The target is diphthamide biosynthesis protein 3 from Bilateria, possibly one domain of it: MSVFHDEVEIEDFEYDEETETYSYPCPCGDRFLITREDLENGEDVATCPSCSLIVRVIYDQEQFVCGEVVSAPTSKELVKC
The starting design is a nanobody, numbered here, like the target, sequentially along the chain: QVQLQESGGGLVQPGGSLRLSCAASGRISDIRWTSWFRQAPGKEREFVAVAWVRGGSTFYADSVQGRFTVSRDDAKNTVYLQMNSLKPEDTAVYYCAIHGRDEHHRHEWYWGQGTQVTVSS
Every structure and every binding effect described below, however plausible, was computed and not measured.

The first mutant carried four substitutions: Arg32 to Lys and Ser35 to Tyr in CDR1, and Arg101 to Leu and His107 to Asn in CDR3. In the starting design, the binder's Arg32 formed a salt bridge with the target's Asp6 and a side-chain hydrogen bond to the backbone of Glu7. Ser35 bonded to the backbone of the target's Pro27, Arg101 paired with Asp12, and His107 lay against Asp12 and Tyr24, with a hydrogen bond to Tyr24. The mutant was predicted to bind much worse than the starting design, which was kept. The model found no reliable placement for it, so there are no new contacts to read. Leucine at 101 cannot pair with an acid, which may have contributed, but four changes came together and the blame cannot be divided.

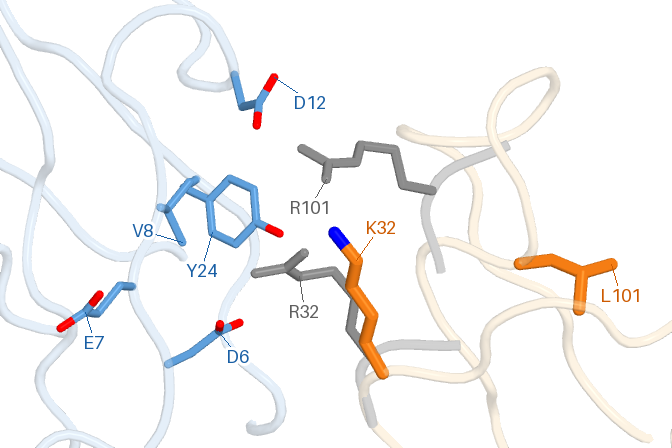
Arg32 to Lys and Arg101 to Leu, laid onto the earlier design's pose near the target's Asp6, Glu7, Asp12 and Tyr24, with the old side chains gray, the new ones orange and the target's residues blue. In every panel, a dashed line is a polar contact in that particular model; the discussion ignores those that don't recur across predictions.

The second mutant, also made from the starting design, combined Trp33 to Tyr in CDR1 with Trp52 to Phe, Gly55 to Leu and Ser57 to Lys in CDR2. Trp33 had packed against the target's Cys26 and Pro27, and Trp52 against His5, Pro27 and Leu53. Gly55 had no steady contact, while Ser57 touched and hydrogen-bonded to His5. This mutant was predicted to bind much better, and it became the best design so far. Tyr33 kept Pro27 and gained a hydrogen bond to the backbone of Pro25. Phe52 held its predecessor's contacts and added Asp6. Leu55 now met Phe4, His5, Asp6 and Glu7, and Lys57 reached the backbone of Ser2 and Phe4 while still touching His5. Nearby, Arg54 bonded to the backbone of Glu7 and paired with Glu9. A likely part of the gain is that leucine offered a nonpolar side chain where glycine had none, though the four substitutions were not separated.

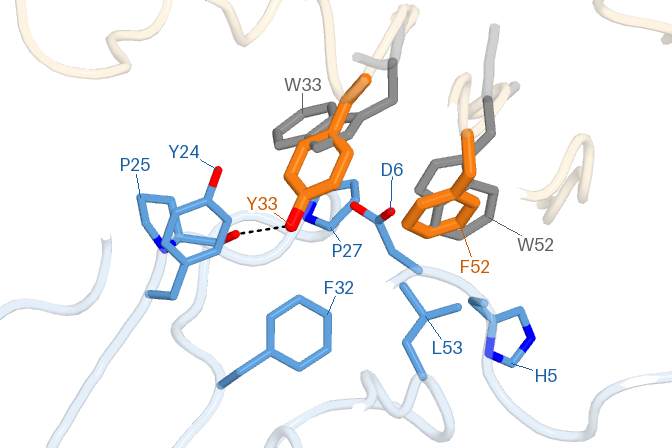
Trp33 to Tyr and Trp52 to Phe, beside the target's His5, Asp6, Pro25, Pro27 and Leu53.

The next mutant changed Tyr33 to Trp, Leu55 to Tyr, Lys57 to Ser and, in CDR3, Arg106 to Pro. The first three residues had the contacts just described; Arg106 had none that were steady. The mutant was predicted to bind worse and was set aside. Trp33 actually touched more of the target, including Tyr24, Cys26 and Phe32, and hydrogen-bonded to Asp6. Tyr55 lost Glu7 as a packing partner but hydrogen-bonded to it, and Pro106 still touched nothing steadily. Against this, Ser57 bonded only to His5, and Arg54 lost both its links, to Glu7 and Glu9. Those lost polar contacts may have outweighed the larger surface under Trp33, but the substitutions were made together.

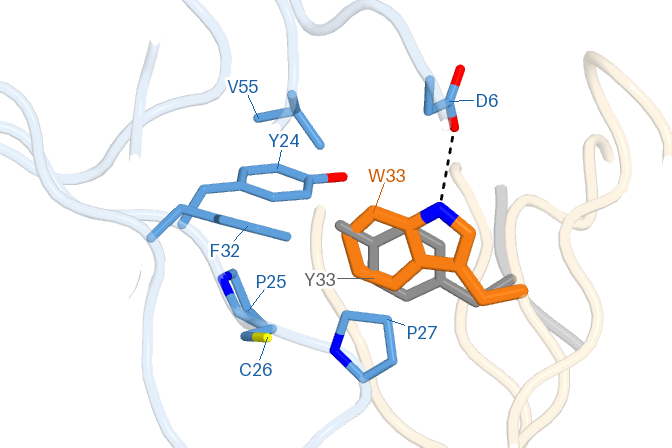
Tyr33 to Trp, among the target's Asp6, Tyr24, Pro25, Cys26, Pro27 and Phe32.

Another mutant of the best design so far took Phe52 to Tyr, Arg54 to Lys, Lys57 to Ser and His99 to Asp. Phe52 packed on the target's His5, Asp6, Pro27 and Leu53; Arg54 and Lys57 made the bonds described above; and His99, in CDR3, touched Tyr24 and Pro25 and hydrogen-bonded to Tyr24. The prediction was much worse binding, with no trustworthy pose, so the mutant was not carried forward. Nothing here shows which of the four substitutions did the harm.

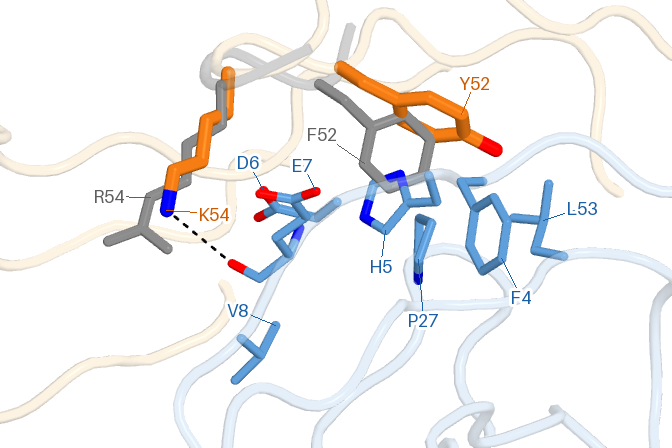
Phe52 to Tyr and Arg54 to Lys, near the target's His5, Asp6, Glu7, Pro27 and Leu53.

Four substitutions were then made in CDR1 and CDR2: Arg32 to Tyr, Tyr33 to Lys, Phe52 to Val and Leu55 to Phe. In the best design so far, Arg32 formed salt bridges with the target's Glu9 and Asp12, while the other three covered Pro27 and the stretch from Phe4 to Glu7. This mutant, too, was predicted to bind much worse, and the modelled complex did not settle. The best design stayed as it was. Replacing Arg32 removed a positive charge facing two acids, which is one plausible cause among four changes.

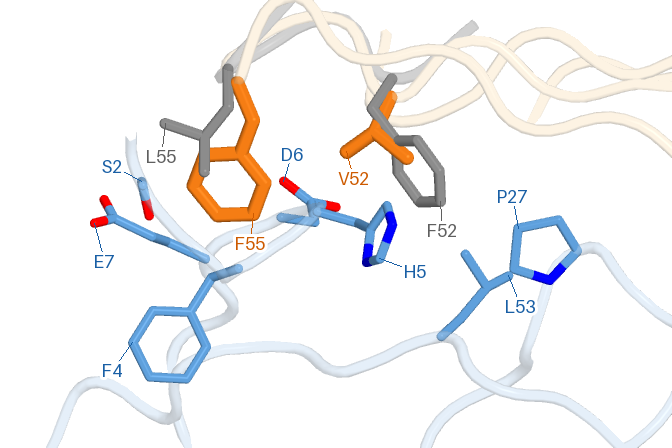
Leu55 to Phe and Phe52 to Val, laid onto the earlier design's pose beside the target's Phe4, His5, Asp6, Glu7, Pro27 and Leu53.

Phe52 to Tyr was next tried alone. The phenylalanine's ring packed on the target's His5, Asp6, Pro27 and Leu53. By itself, this substitution was predicted to make binding much worse, and no dependable pose emerged; Phe52 was retained. The two side chains differ by one hydroxyl, so a likely reading is that this added polar group is unwelcome beside Pro27 and Leu53. The result also shows that this change alone could have been enough to sink the earlier mutant that contained it.

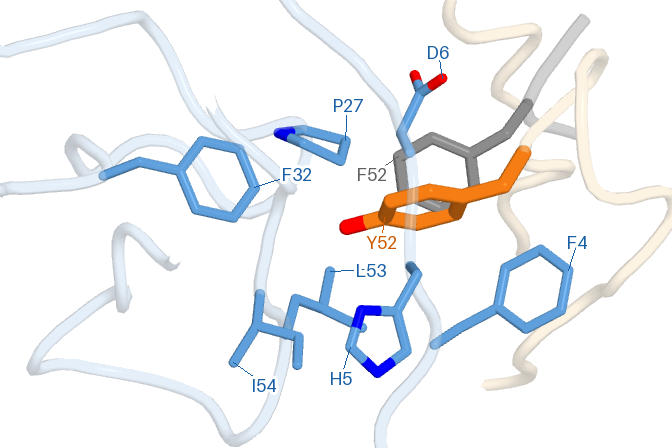
Phe52 to Tyr, near the target's His5, Asp6, Pro27 and Leu53.

Val50 to Leu, a single substitution in CDR2, enlarged a nonpolar side chain that packed on the target's Pro27. The mutant was predicted to bind much worse, and valine stayed. Leu50 still touched Pro27, but the binder's Phe47 lost that same proline, and Phe59 exchanged Leu53 for His5. Perhaps the bulkier leucine disturbed its neighbours; the contact changes look modest for so large a drop.

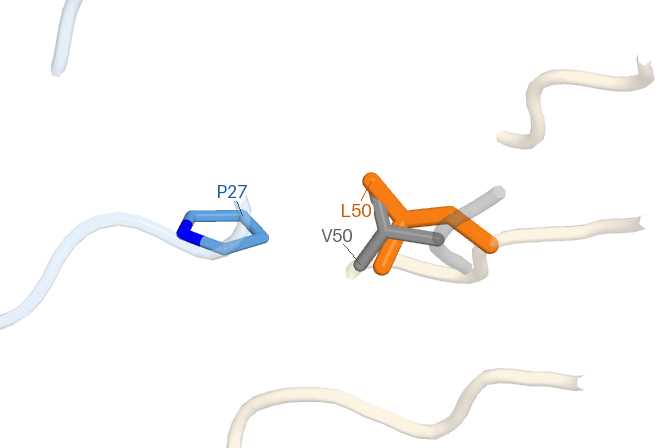
Val50 to Leu, facing the target's Pro27.

The following mutant combined Tyr33 to Ser, Lys57 to Asn, His107 to Asn and Trp109 to Met. Tyr33 and Trp109 both packed on the target's Pro27, Lys57 bonded to the backbone of Ser2 and Phe4, and His107 now made only slight contact with Asp12 and Tyr24. Binding was predicted to be much worse, without a reliable pose, and the mutant was dropped. Two aromatic rings facing Pro27 had been removed at once, a plausible source of the loss, though not one this mutant can isolate.

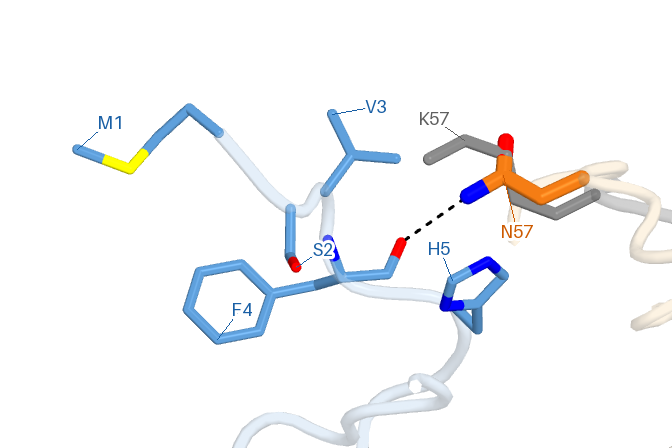
Lys57 to Asn, near the target's Ser2, Val3, Phe4 and His5.

Arg32 to Tyr was also tested by itself, replacing the side chain that paired with the target's Glu9 and Asp12. The mutant was predicted to bind worse, so arginine remained. Tyr32 had only a light contact with Tyr24. Arg54 switched its salt bridge from Glu9 to Asp6 and bonded to Tyr24, and His107 gained a hydrogen bond to Asp12, but His99 no longer packed on Tyr24. The simplest inference is charge: neutral tyrosine cannot form the salt bridges that arginine made, and the new bonds nearby did not make up for them.

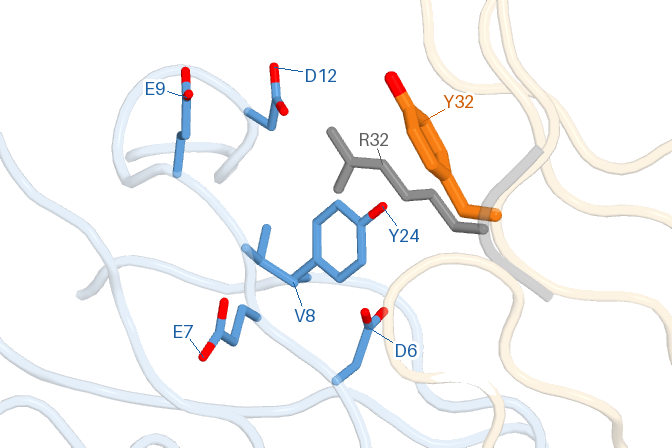
Arg32 to Tyr, near the target's Asp6, Glu9, Asp12 and Tyr24.

Tyr33 to Arg replaced a side chain that packed on the target's Pro27 and hydrogen-bonded to the backbone of Pro25. Much worse binding was predicted, again with no settled pose, and Tyr33 was kept. The target has acids nearby, yet a positive charge did not help here. Arginine lacks the aromatic ring that lay against Pro27, which may be why.

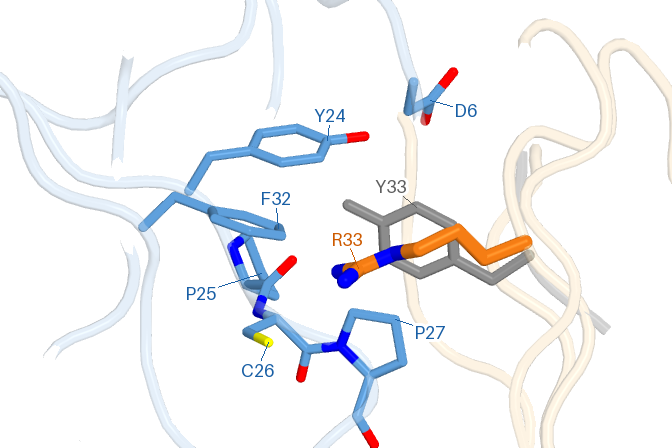
Tyr33 to Arg, laid onto the earlier design's pose near the target's Asp6, Tyr24, Pro25, Cys26 and Pro27.

Phe59 to Val, in CDR2, trimmed a side chain that packed on the target's Leu53. This mutant was predicted to bind about as well as the best design so far, and it was not carried forward. Val59 still packed on Leu53, though Phe47 lost its contact with Pro27. A smaller nonpolar side chain seems to serve at this position.

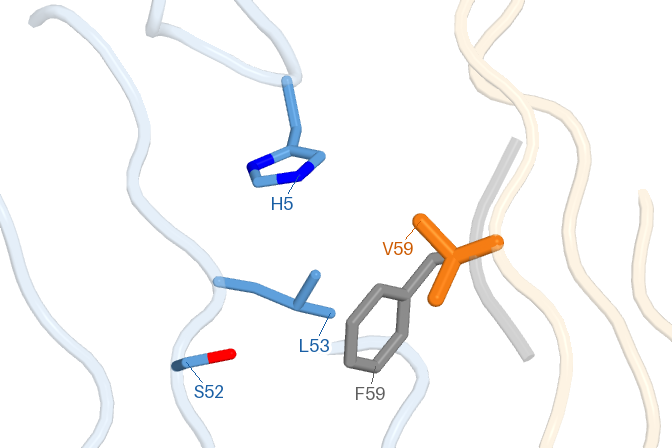
Phe59 to Val, beside the target's His5, Ser52 and Leu53.

His107 to Leu changed a CDR3 residue that only lightly met the target's Asp12 and Tyr24. The mutant was predicted to bind better and became the best design so far. Leu107 packed on both residues, and Arg32 gained a hydrogen bond to Tyr24, while His99 lost its contact with Pro25. Leucine's nonpolar side chain probably suits the ring of Tyr24 better than the more polar histidine did.

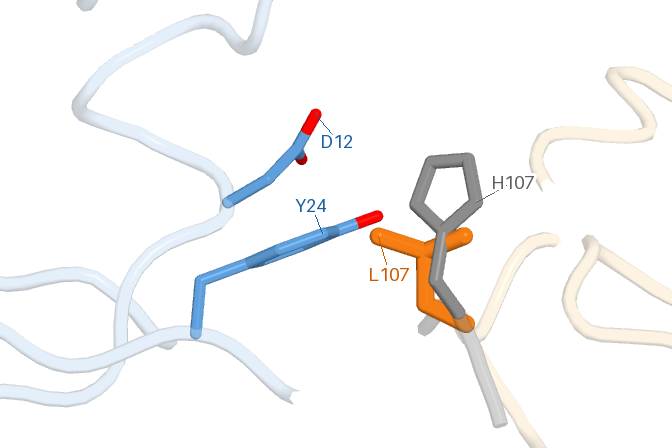
His107 to Leu, against the target's Asp12 and Tyr24.

Leu55 to Ala then cut back the CDR2 side chain that lay across the target's Phe4, His5, Asp6 and Glu7. Binding was predicted to be worse, and leucine was retained. Ala55 made only faint contact with His5 and Asp6, and Lys57 stopped packing on His5, although Arg54 gained a salt bridge with Asp6. Alanine is probably too small to cover what leucine covered.

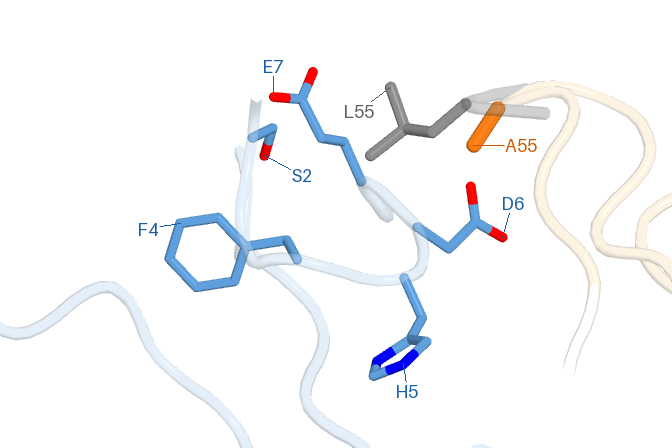
Leu55 to Ala, near the target's Phe4, His5, Asp6 and Glu7.

Trp109 to Phe, in CDR3, exchanged one aromatic side chain for a smaller one where the tryptophan had packed on the target's Pro27. The mutant was predicted to bind better and was carried forward as the best design so far. Phe109 packed on Pro25 instead. Arg32 lost its hydrogen bond to Tyr24, and Leu107 kept Asp12 but not Tyr24. On contacts alone the improvement is not explained.

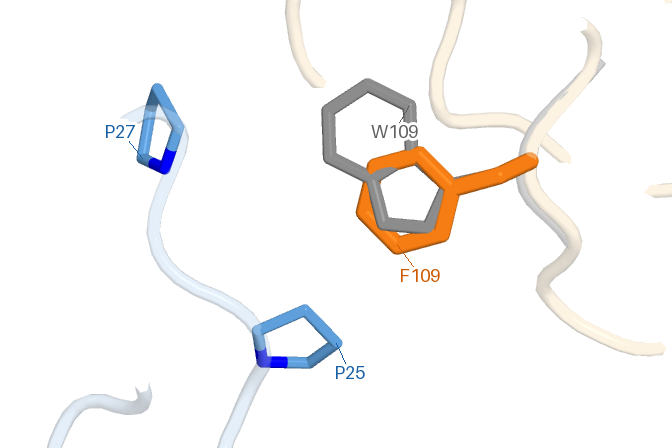
Trp109 to Phe, beside the target's Pro25 and Pro27.

Phe52 to Leu kept the position nonpolar but removed the ring that packed on the target's His5, Asp6, Pro27 and Leu53. It was predicted to bind much worse, no credible pose was found, and Phe52 stayed. Leucine is nonpolar too, so the aromatic ring itself seems to matter.

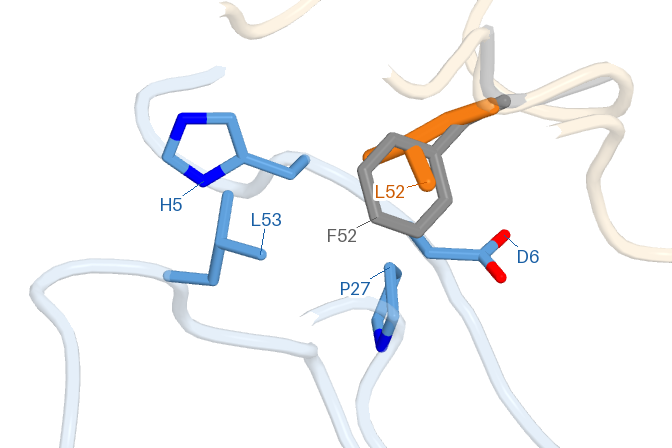
Phe52 to Leu, laid onto the earlier design's pose near the target's His5, Asp6, Pro27 and Leu53.

Phe52 to His made the opposite trade at the same position, keeping an aromatic ring but making it polar. The mutant was likewise predicted to bind much worse, with no stable placement against the target, and was not adopted. A ring alone appears insufficient; it probably has to be nonpolar as well.

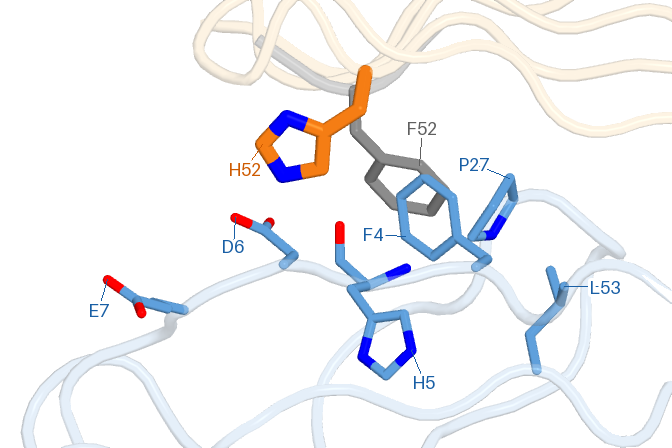
Phe52 to His, near the target's Phe4, His5, Asp6, Pro27 and Leu53.

The best design overall was the Trp109 to Phe mutant, which also carried Tyr33, Phe52, Leu55, Lys57 and Leu107, and was predicted to bind much better than the starting design: QVQLQESGGGLVQPGGSLRLSCAASGRISDIRYTSWFRQAPGKEREFVAVAFVRLGKTFYADSVQGRFTVSRDDAKNTVYLQMNSLKPEDTAVYYCAIHGRDEHHRLEFYWGQGTQVTVSS

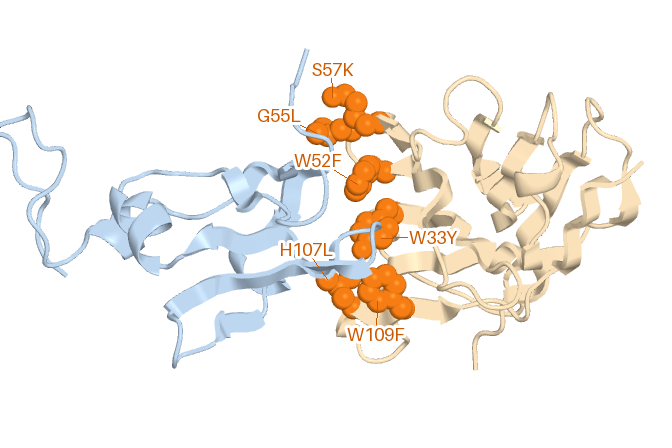
The whole final complex, with the target pale blue, the binder pale orange and the side chains that differ from the start shown as orange spheres.

For this target, the predictions favor a binder with a nonpolar, aromatic centre and positive charge around it. Position 52 is the most exacting: phenylalanine packs on the target's His5, Asp6, Pro27 and Leu53, and tyrosine, leucine and histidine each failed there alone. Position 33 favors tyrosine, against Pro25 and Pro27; arginine failed alone, while tryptophan, lysine and serine appeared only in losing combinations. Position 55 wants a side chain as large as leucine to cover Phe4 through Glu7, since alanine was too little. Val50 should not be enlarged to leucine, whereas position 59 accepts either phenylalanine or valine against Leu53.

In CDR3, leucine at 107 and phenylalanine at 109 were each favored when tested singly. Arginine at 32 suits the target's acids, and losing its charge was costly. Arg54 and Arg101 also pair with acids, and Lys57 bonds to the backbone of Ser2 and Phe4. Keeping all three is sensible, but they were changed only alongside other residues, so their separate worth remains uncertain. Above all, the predictions advise against polar groups or lost aromaticity at position 52, and against giving up positive charge opposite the target's Glu9 and Asp12.